Q: The target is a DUF211 domain-containing protein from a Thermoproteota archaeon: MLLGLSSNSKEDSNKKISITRLVFDVVKPHKPDIVELSEAIAKLNGVKRVDIDVKDYDSNIERLRLVTVGDSLDLEIIKKTIKEYGGNVASLDGVSTLGESEEEK

The starting binder is a nanobody, numbered sequentially along its chain: QVQLQESGGGSVQPGGSLTLSCAASGYTEDLLAMGWFRQAPGKENEGVAAIYLVVGGTTYADSVKGRFTISRDNAKDTVYLRMNSLKPEDTAIYYCASSEDGGFWDGRNLYWGQGTQVTVSS

Predicted structure:
Amino acid sequence: MLLGLSSNSKEDSNKKISITRLVFDVVKPHKPDIVELSEAIAKLNGVKRVDIDVKDYDSNIERLRLVTVGDSLDLEIIKKTIKEYGGNVASLDGVSTLGESEEEK
Amino acid sequence: QVQLQESGGGSVQPGGSLTLSCAASGYTEDLLAMGWFRQAPGKENEGVAAIYLVVGGTTYADSVKGRFTISRDNAKDTVYLRMNSLKPEDTAIYYCASSEDGGFWDGRNLYWGQGTQVTVSS
């Protein structure tokens, strides 16, 4: 008897779904700067590239388009890192997800 | 909830070095950042350095870049500020601070230590 259905691991059950790109609209104070923020996000597991563009700013804040690219990106840890650096995610503006196949970029 | 204890302050000649430490105790599991502010006589409180506890990144005030280094021990409850090439303008009370909710540099919603004096004079 036994079904040990519960024995499969998470890796095993989902080599299929991988978030590979997330695009955020972020508002943050000027410090820390976008270089420091980009480096912090780039250190996270699965992240391979971070692109940050300043879209608008005033004397107190800047508005960013923040793109992360990688494998199996963890939305919650990326949002936490942004918050750690004083940012507020105003919206999630884009997502790319791979099913099971690896595709070229 | 969180208590911060600074140590390592003192007097030093220009060009000298000091290392400050800050031990956090209490409920430290939710801390996101730790770091240092300073207040010189007659001046506003200003941020000096921060370390971000989830990622390990560091950020510095422009006036101390290249001279000061913030670090933490493996247990994450103690941070250090190594201050090299000290100048008279670095004379201040240095306060350890920590954040649970981000935005360390704006000074909001921080836990604060009691401060330690650093004096740089010939």
């Amino acid at each position: 008897m036994l079904l040990g259905l519960s024995s499969n691991s998470k890796e095993d059950s989902n080599k299929k779904i991988s978030i590979t790109r997330l695009v955020f609209d972020v508002v943050k104070p000027h410090k820390p700067d976008i270089v420091e923020l980009s480096e912090a996000i780039a250190k996270l597991n699965g992240v391979k590239r971070v692109d940050i563009d300043v879209k608008d700013y005033d004397s107190n804040i800047e508005r960013l388009r923040l793109v992360t690219v990688g494998d199996s990106l963890d939305l919650e840890i990326i949002k936490k890192t942004i918050k750690e650096y004083g940012g507020n995610v105003a919206s999630l503006d884009g997502v790319s997800t791979l099913g099971e196949s690896e595709e070229e970029k | 909830q969180v208590q911060l204890q600074e140590s390592g302050g003192g007097s030093v000649q220009p060009g000298g070095s000091l290392t400050l430490s800050c031990a956090a105790s209490g409920y430290t599991e939710d801390l996101l950042a730790m770091g240092w502010f300073r207040q010189a006589p007659g001046k506003e409180n200003e941020g000096v350095a921060a370390i971000y506890l989830v990622v390990g990144g560091t950020t510095y005030a422009d006036s101390v870049k290249g001279r000061f280094t913030i670090s933490r021990d493996n247990a994450k409850d103690t941070v250090y500020l190594r201050m090299n090439s000290l100048k008279p303008e670095d004379t201040a009370i240095y306060y350890c601070a920590s954040s649970e909710d981000g935005g360390f540099w704006d000074g909001r919603n921080l836990y604060w230590g009691q401060g330690t004096q650093v004096t740089v004079s010939s």

A: All the structures and binding outcomes here are computed predictions rather than measurements.

Q: The binder's Y52, in CDR2, rests against the target's P32, E84 and Y85. Is Y52→V likely to make the binder stickier?

A: No, likely far less sticky than the starting design, which remains our reference. The mutant has no reliable placement on the target. Valine may be too short to cover the surface that tyrosine reaches.

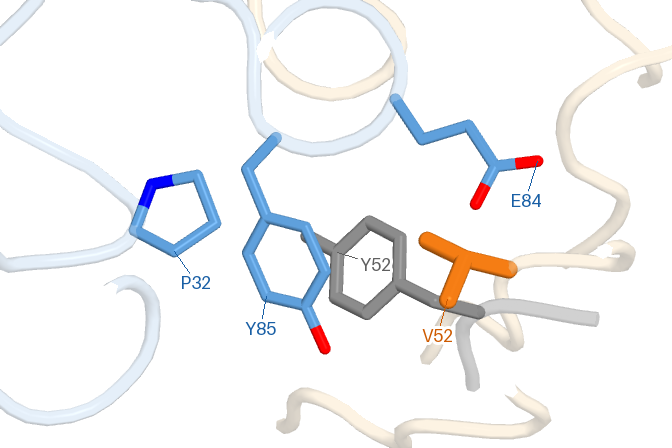
Y52→V is shown near target P32, E84 and Y85, with the old side chain gray, the new one orange and target residues blue. These views use one predicted model apiece and draw its polar contacts as dashes; some don't hold up in repeat predictions, and the text doesn't count them.

Q: The binder's G103, in CDR3, only grazes target K83, E84 and G86. Would G103→T make the binder better?

A: Probably not; it looks worse. Its bound position is uncertain. Threonine may crowd this spot or restrict a backbone shape that glycine allows.

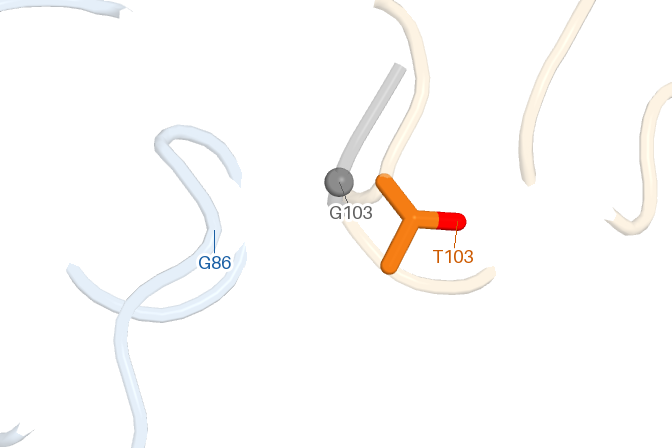
G103→T is shown beside target G86.

Q: The binder's R108, also in CDR3, makes no consistent target contact. Tell me whether the R108→E mutant gains or loses affinity.

A: Neither; predicted affinity is about the same, so the reference keeps R108. Glutamate finds no lasting partner either, which may explain why reversing the charge matters little. The binder's Y52 loses contact with target P32, at no evident cost.

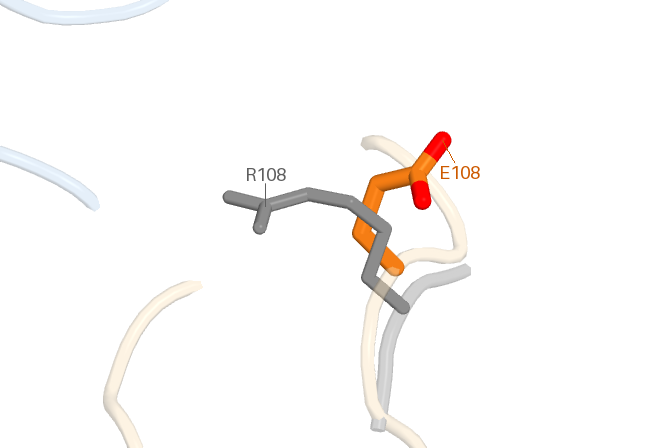
R108→E is shown with no target residue close enough to draw.

Q: Is Y52→W, replacing the binder's ring against target P32, E84 and Y85 with a larger one, likely to make it stickier?

A: No, likely much less sticky. No dependable binding arrangement emerges. Being aromatic seems insufficient here, perhaps because tryptophan has a different shape and lacks tyrosine's hydroxyl.

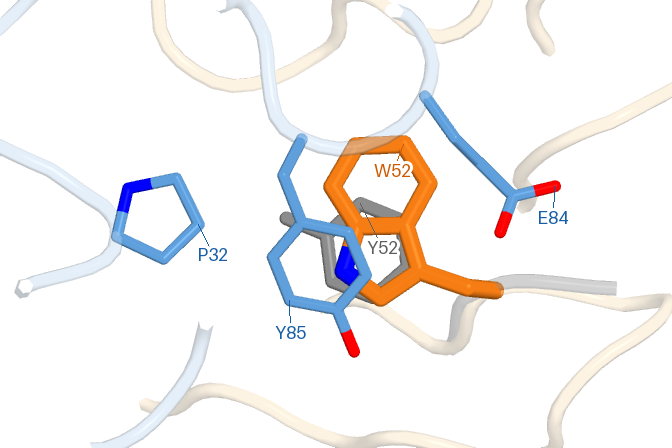
Y52→W is overlaid on the reference pose, with target P32, E84 and Y85.

Q: Would Y52→I, at that same contact with target P32, E84 and Y85, make the binder better?

A: Probably not; it looks far worse. The mutant cannot be placed with confidence. Isoleucine is hydrophobic, but its branched shape presumably cannot stand in for tyrosine's flat ring.

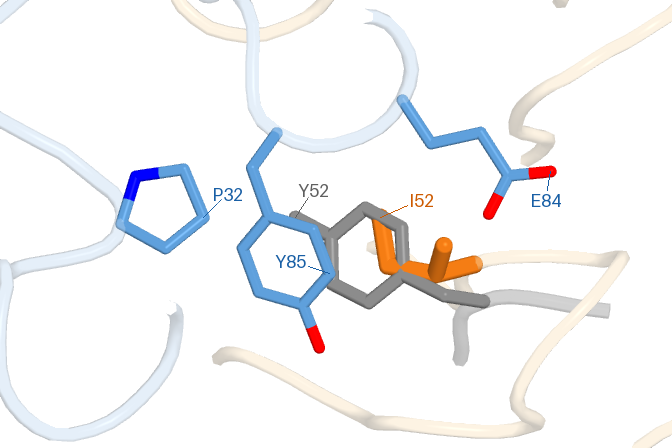
Y52→I is shown with target P32, E84 and Y85.

Q: G103→A adds just a methyl group where the binder skims target K83, E84 and G86. Does this mutant gain or lose affinity?

A: It is predicted to lose affinity, and how it would dock is unclear. Since alanine and threonine both do worse, the position may need glycine's small size or backbone freedom.

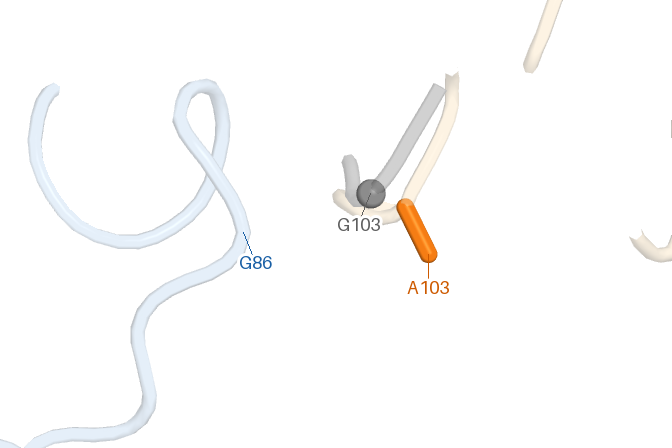
G103→A is shown beside target G86.

Q: The binder's A33, in CDR1, has no stable contact with the target. Is A33→V likely to make the binder stickier?

A: Yes, likely much stickier, and this mutant becomes the reference. V33 now presses against target E84. The binder's L32 gains contact with target K80, and its G103 forms a backbone-to-backbone hydrogen bond with target E84, while its Y52 loses target P32. Valine's extra methyl groups may fill a gap and help neighboring loops settle against the target helix.

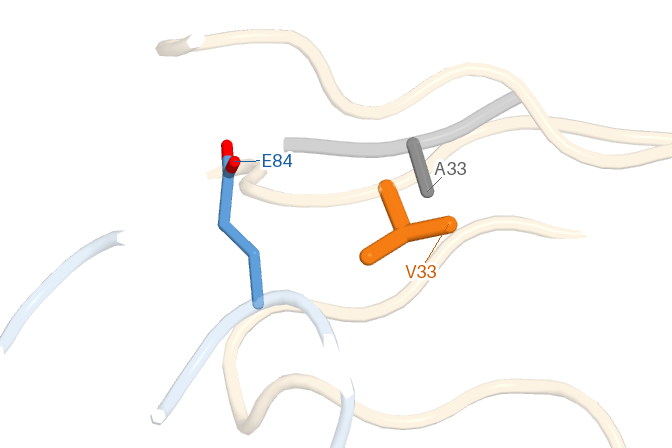
A33→V is shown beside target E84.

Q: The binder's L32, in CDR1, now lies against target K80, K83 and E84. Would L32→N make the binder better?

A: Probably not; it looks far worse than the new reference, with no trustworthy bound arrangement. Lysine and glutamate have hydrocarbon stems beneath their charged tips, and leucine probably suits those stems better than a polar side chain does.

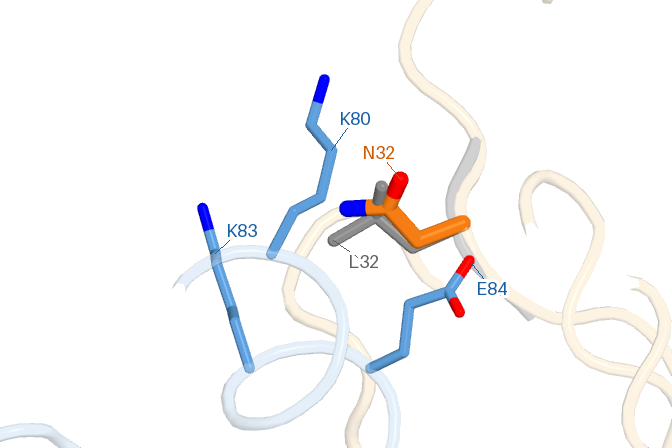
L32→N is overlaid on the reference pose, with target K80, K83 and E84.

Q: The binder's G102, in CDR3, lightly brushes target K83, E84 and G86. Tell me whether G102→N gains or loses affinity.

A: It loses a great deal of predicted affinity, and its position on the target is unresolved. Glycine may let the loop pass close to the end of the helix, where asparagine would not fit.

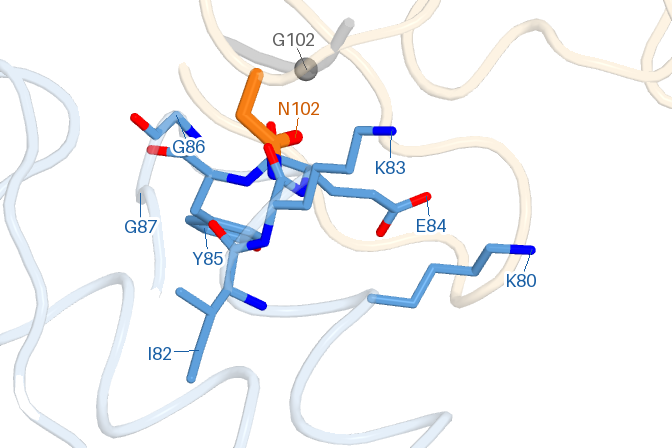
G102→N is overlaid on the reference pose, with target residues including K83, E84 and G86.

Q: In this reference, the binder's Y52 touches target E84 and Y85. Is Y52→K likely to make the binder stickier?

A: No, likely far less sticky. Lysine could in principle pair with target E84, but no convincing complex appears. A flexible, charged chain seems a poor substitute for tyrosine's packing.

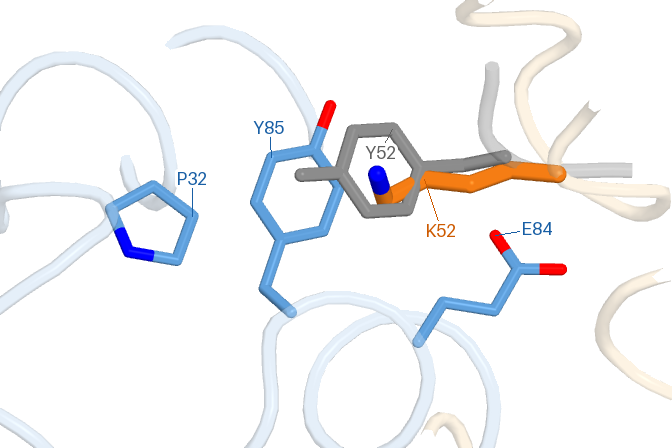
Y52→K is shown with target P32, E84 and Y85.

Q: Would Y52→L, putting leucine where the ring meets target E84 and Y85, make the binder better?

A: Probably not; it looks far worse, again without a reliable placement. Aliphatic, charged and larger aromatic replacements all fare badly, suggesting a fit specific to tyrosine.

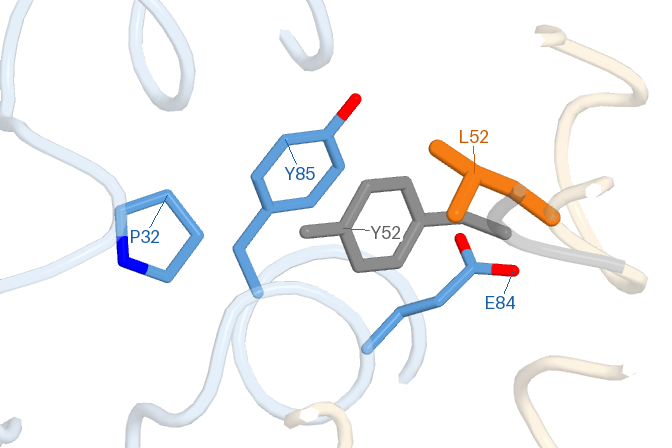
Y52→L is shown with target P32, E84 and Y85.

Q: The binder's W105, in CDR3, leans on K31 in a target loop. Does the W105→S mutant gain or lose affinity?

A: It is expected to lose affinity heavily, and its docking is uncertain. Tryptophan offers a broad face for a lysine side chain to lie along, which little serine presumably cannot supply.

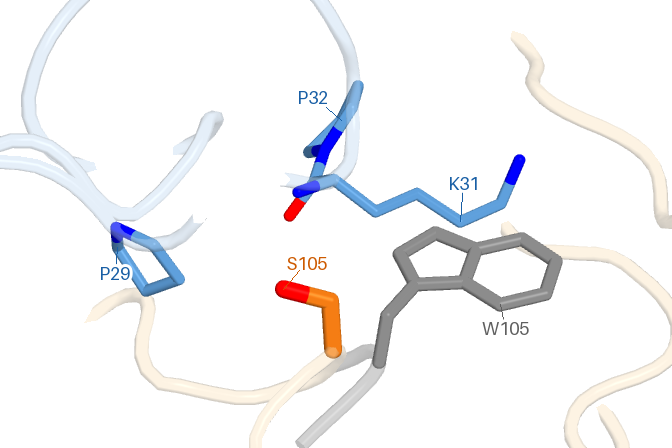
W105→S is overlaid on the reference pose, with target P29, K31 and P32.

Q: The binder's V33 sits against target E84. Is V33→F likely to make the binder stickier?

A: No, likely much less sticky, with no well-defined bound position. Valine beats both alanine and phenylalanine, which suggests a small space that alanine underfills and a ring overfills.

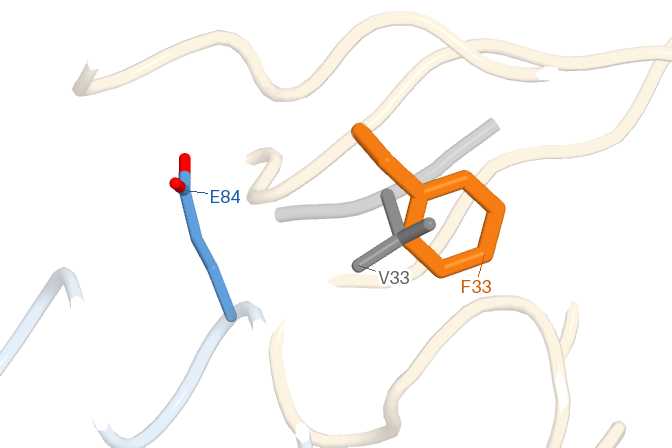
V33→F is shown beside target E84.

Q: The binder's V55, in CDR2, touches target T81 and hydrogen-bonds through its backbone to target E84. Would V55→S make the binder better?

A: Probably, yes. This mutant becomes the reference, carrying both A33→V and V55→S. S55 gives up the packing against T81, keeps the backbone bond and adds a side-chain hydrogen bond to E84. A hydroxyl is a natural partner for a carboxylate, and that bond plausibly outweighs the lost contact.

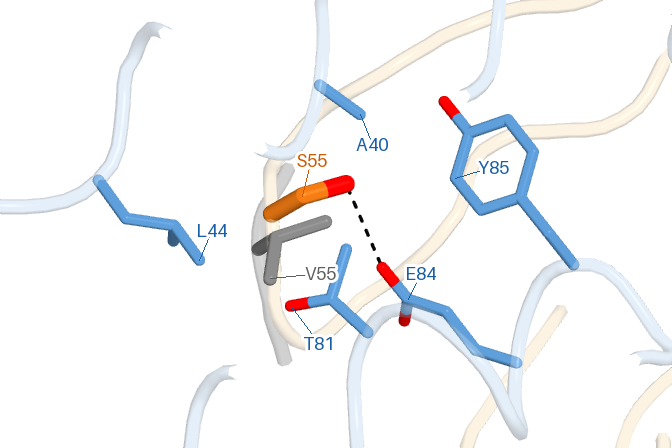
V55→S is shown with target A40, L44, T81, E84 and Y85.

Q: The binder's L32 now rests on target K83 and E84. Tell me whether L32→K gains or loses affinity.

A: It loses predicted affinity sharply, and no credible placement emerges. Repulsion from target K83 might contribute, but neutral asparagine also does badly, so losing leucine's hydrophobic packing is the likelier shared cause.

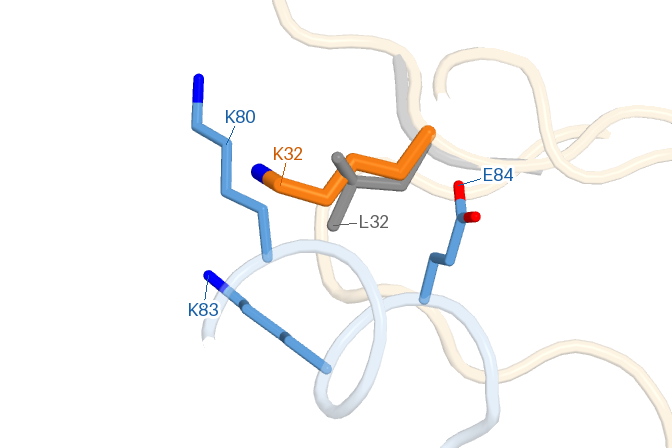
L32→K is overlaid on the reference pose, with target K80, K83 and E84.

Q: The binder's V54, in CDR2, nestles against target K80 and E84, with a backbone hydrogen bond to the latter. Is V54→W likely to make the binder stickier?

A: No, likely less sticky. Tryptophan keeps those contacts and also reaches target I77, but the binder's T59 loses its hydrogen bond to target E36. The bulky ring may shift CDR2, so a contact gained locally costs more elsewhere.

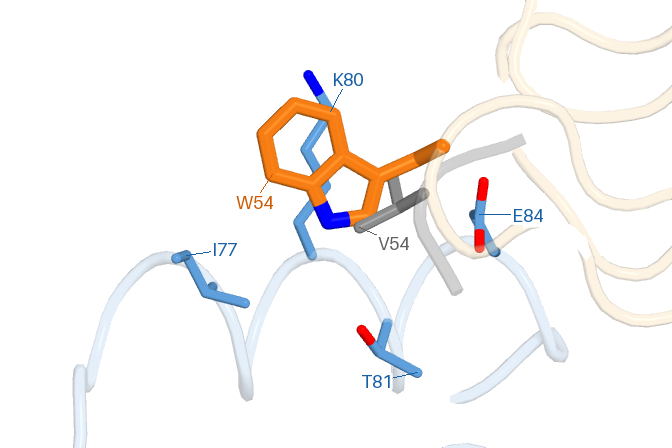
V54→W is shown with target I77, K80, T81 and E84.

Q: The binder's L53, also in CDR2, hydrogen-bonds to target E84 through its backbone. Would L53→T make the binder better?

A: Probably not; it looks essentially unchanged, and the reference keeps L53. Threonine preserves the bond, probably because a backbone contact depends little on which of these side chains is attached.

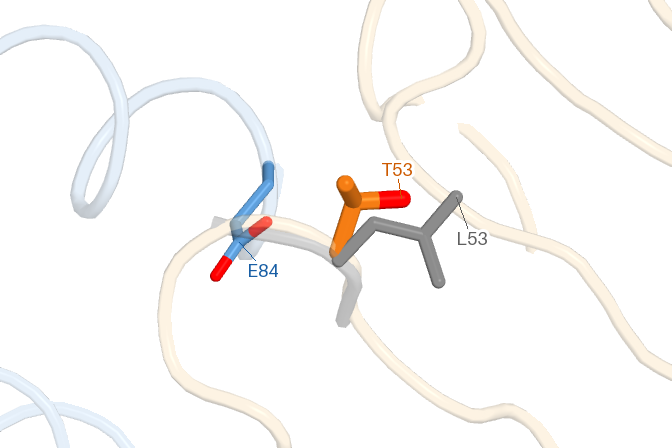
L53→T is shown beside target E84.

Q: Which design comes out best overall?

A: The mutant carrying A33→V and V55→S, which is predicted to bind far better than the starting design and has a confidently modelled interface.

Its sequence is: QVQLQESGGGSVQPGGSLTLSCAASGYTEDLLVMGWFRQAPGKENEGVAAIYLVSGGTTYADSVKGRFTISRDNAKDTVYLRMNSLKPEDTAIYYCASSEDGGFWDGRNLYWGQGTQVTVSS

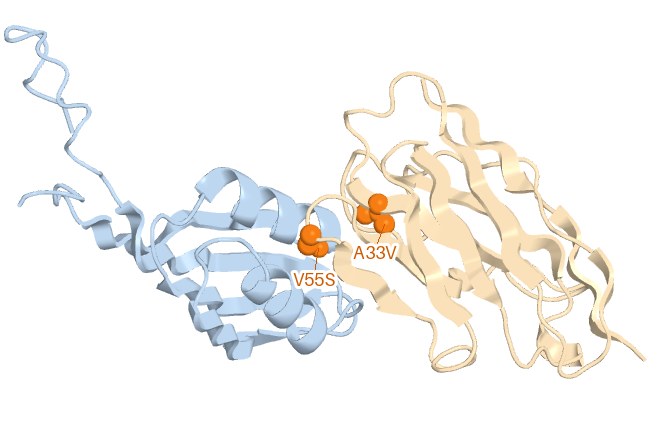
The whole final complex is shown with the target pale blue, the binder pale orange and the side chains from A33→V and V55→S as orange spheres.

Q: What does this target want from a binder?

A: The predictions favor a binder that surrounds E84 on the target helix with both packing and hydrogen bonds. The binder's L32, V33, Y52 and V54 pack around it, the backbones of L53, V54, S55 and G103 bond to it, and S55 adds its hydroxyl. At a second patch, the binder's W105 and the backbone of its framework residue Y60 engage target K31, while its T59 meets target P32 and E36.

Among the side chains compared, the predictions favor hydrophobic leucine at binder position 32, compact valine at 33 and 54, tyrosine at 52, a small hydrogen-bonding serine at 55, glycine at 102 and 103, and tryptophan's broad ring at 105. Positions 53 and 108 each tolerate the one swap tried. The predictions argue against large rings at 33 or 54, polar or charged residues at 32, side chains on those CDR3 glycines, replacing Y52 and shrinking W105.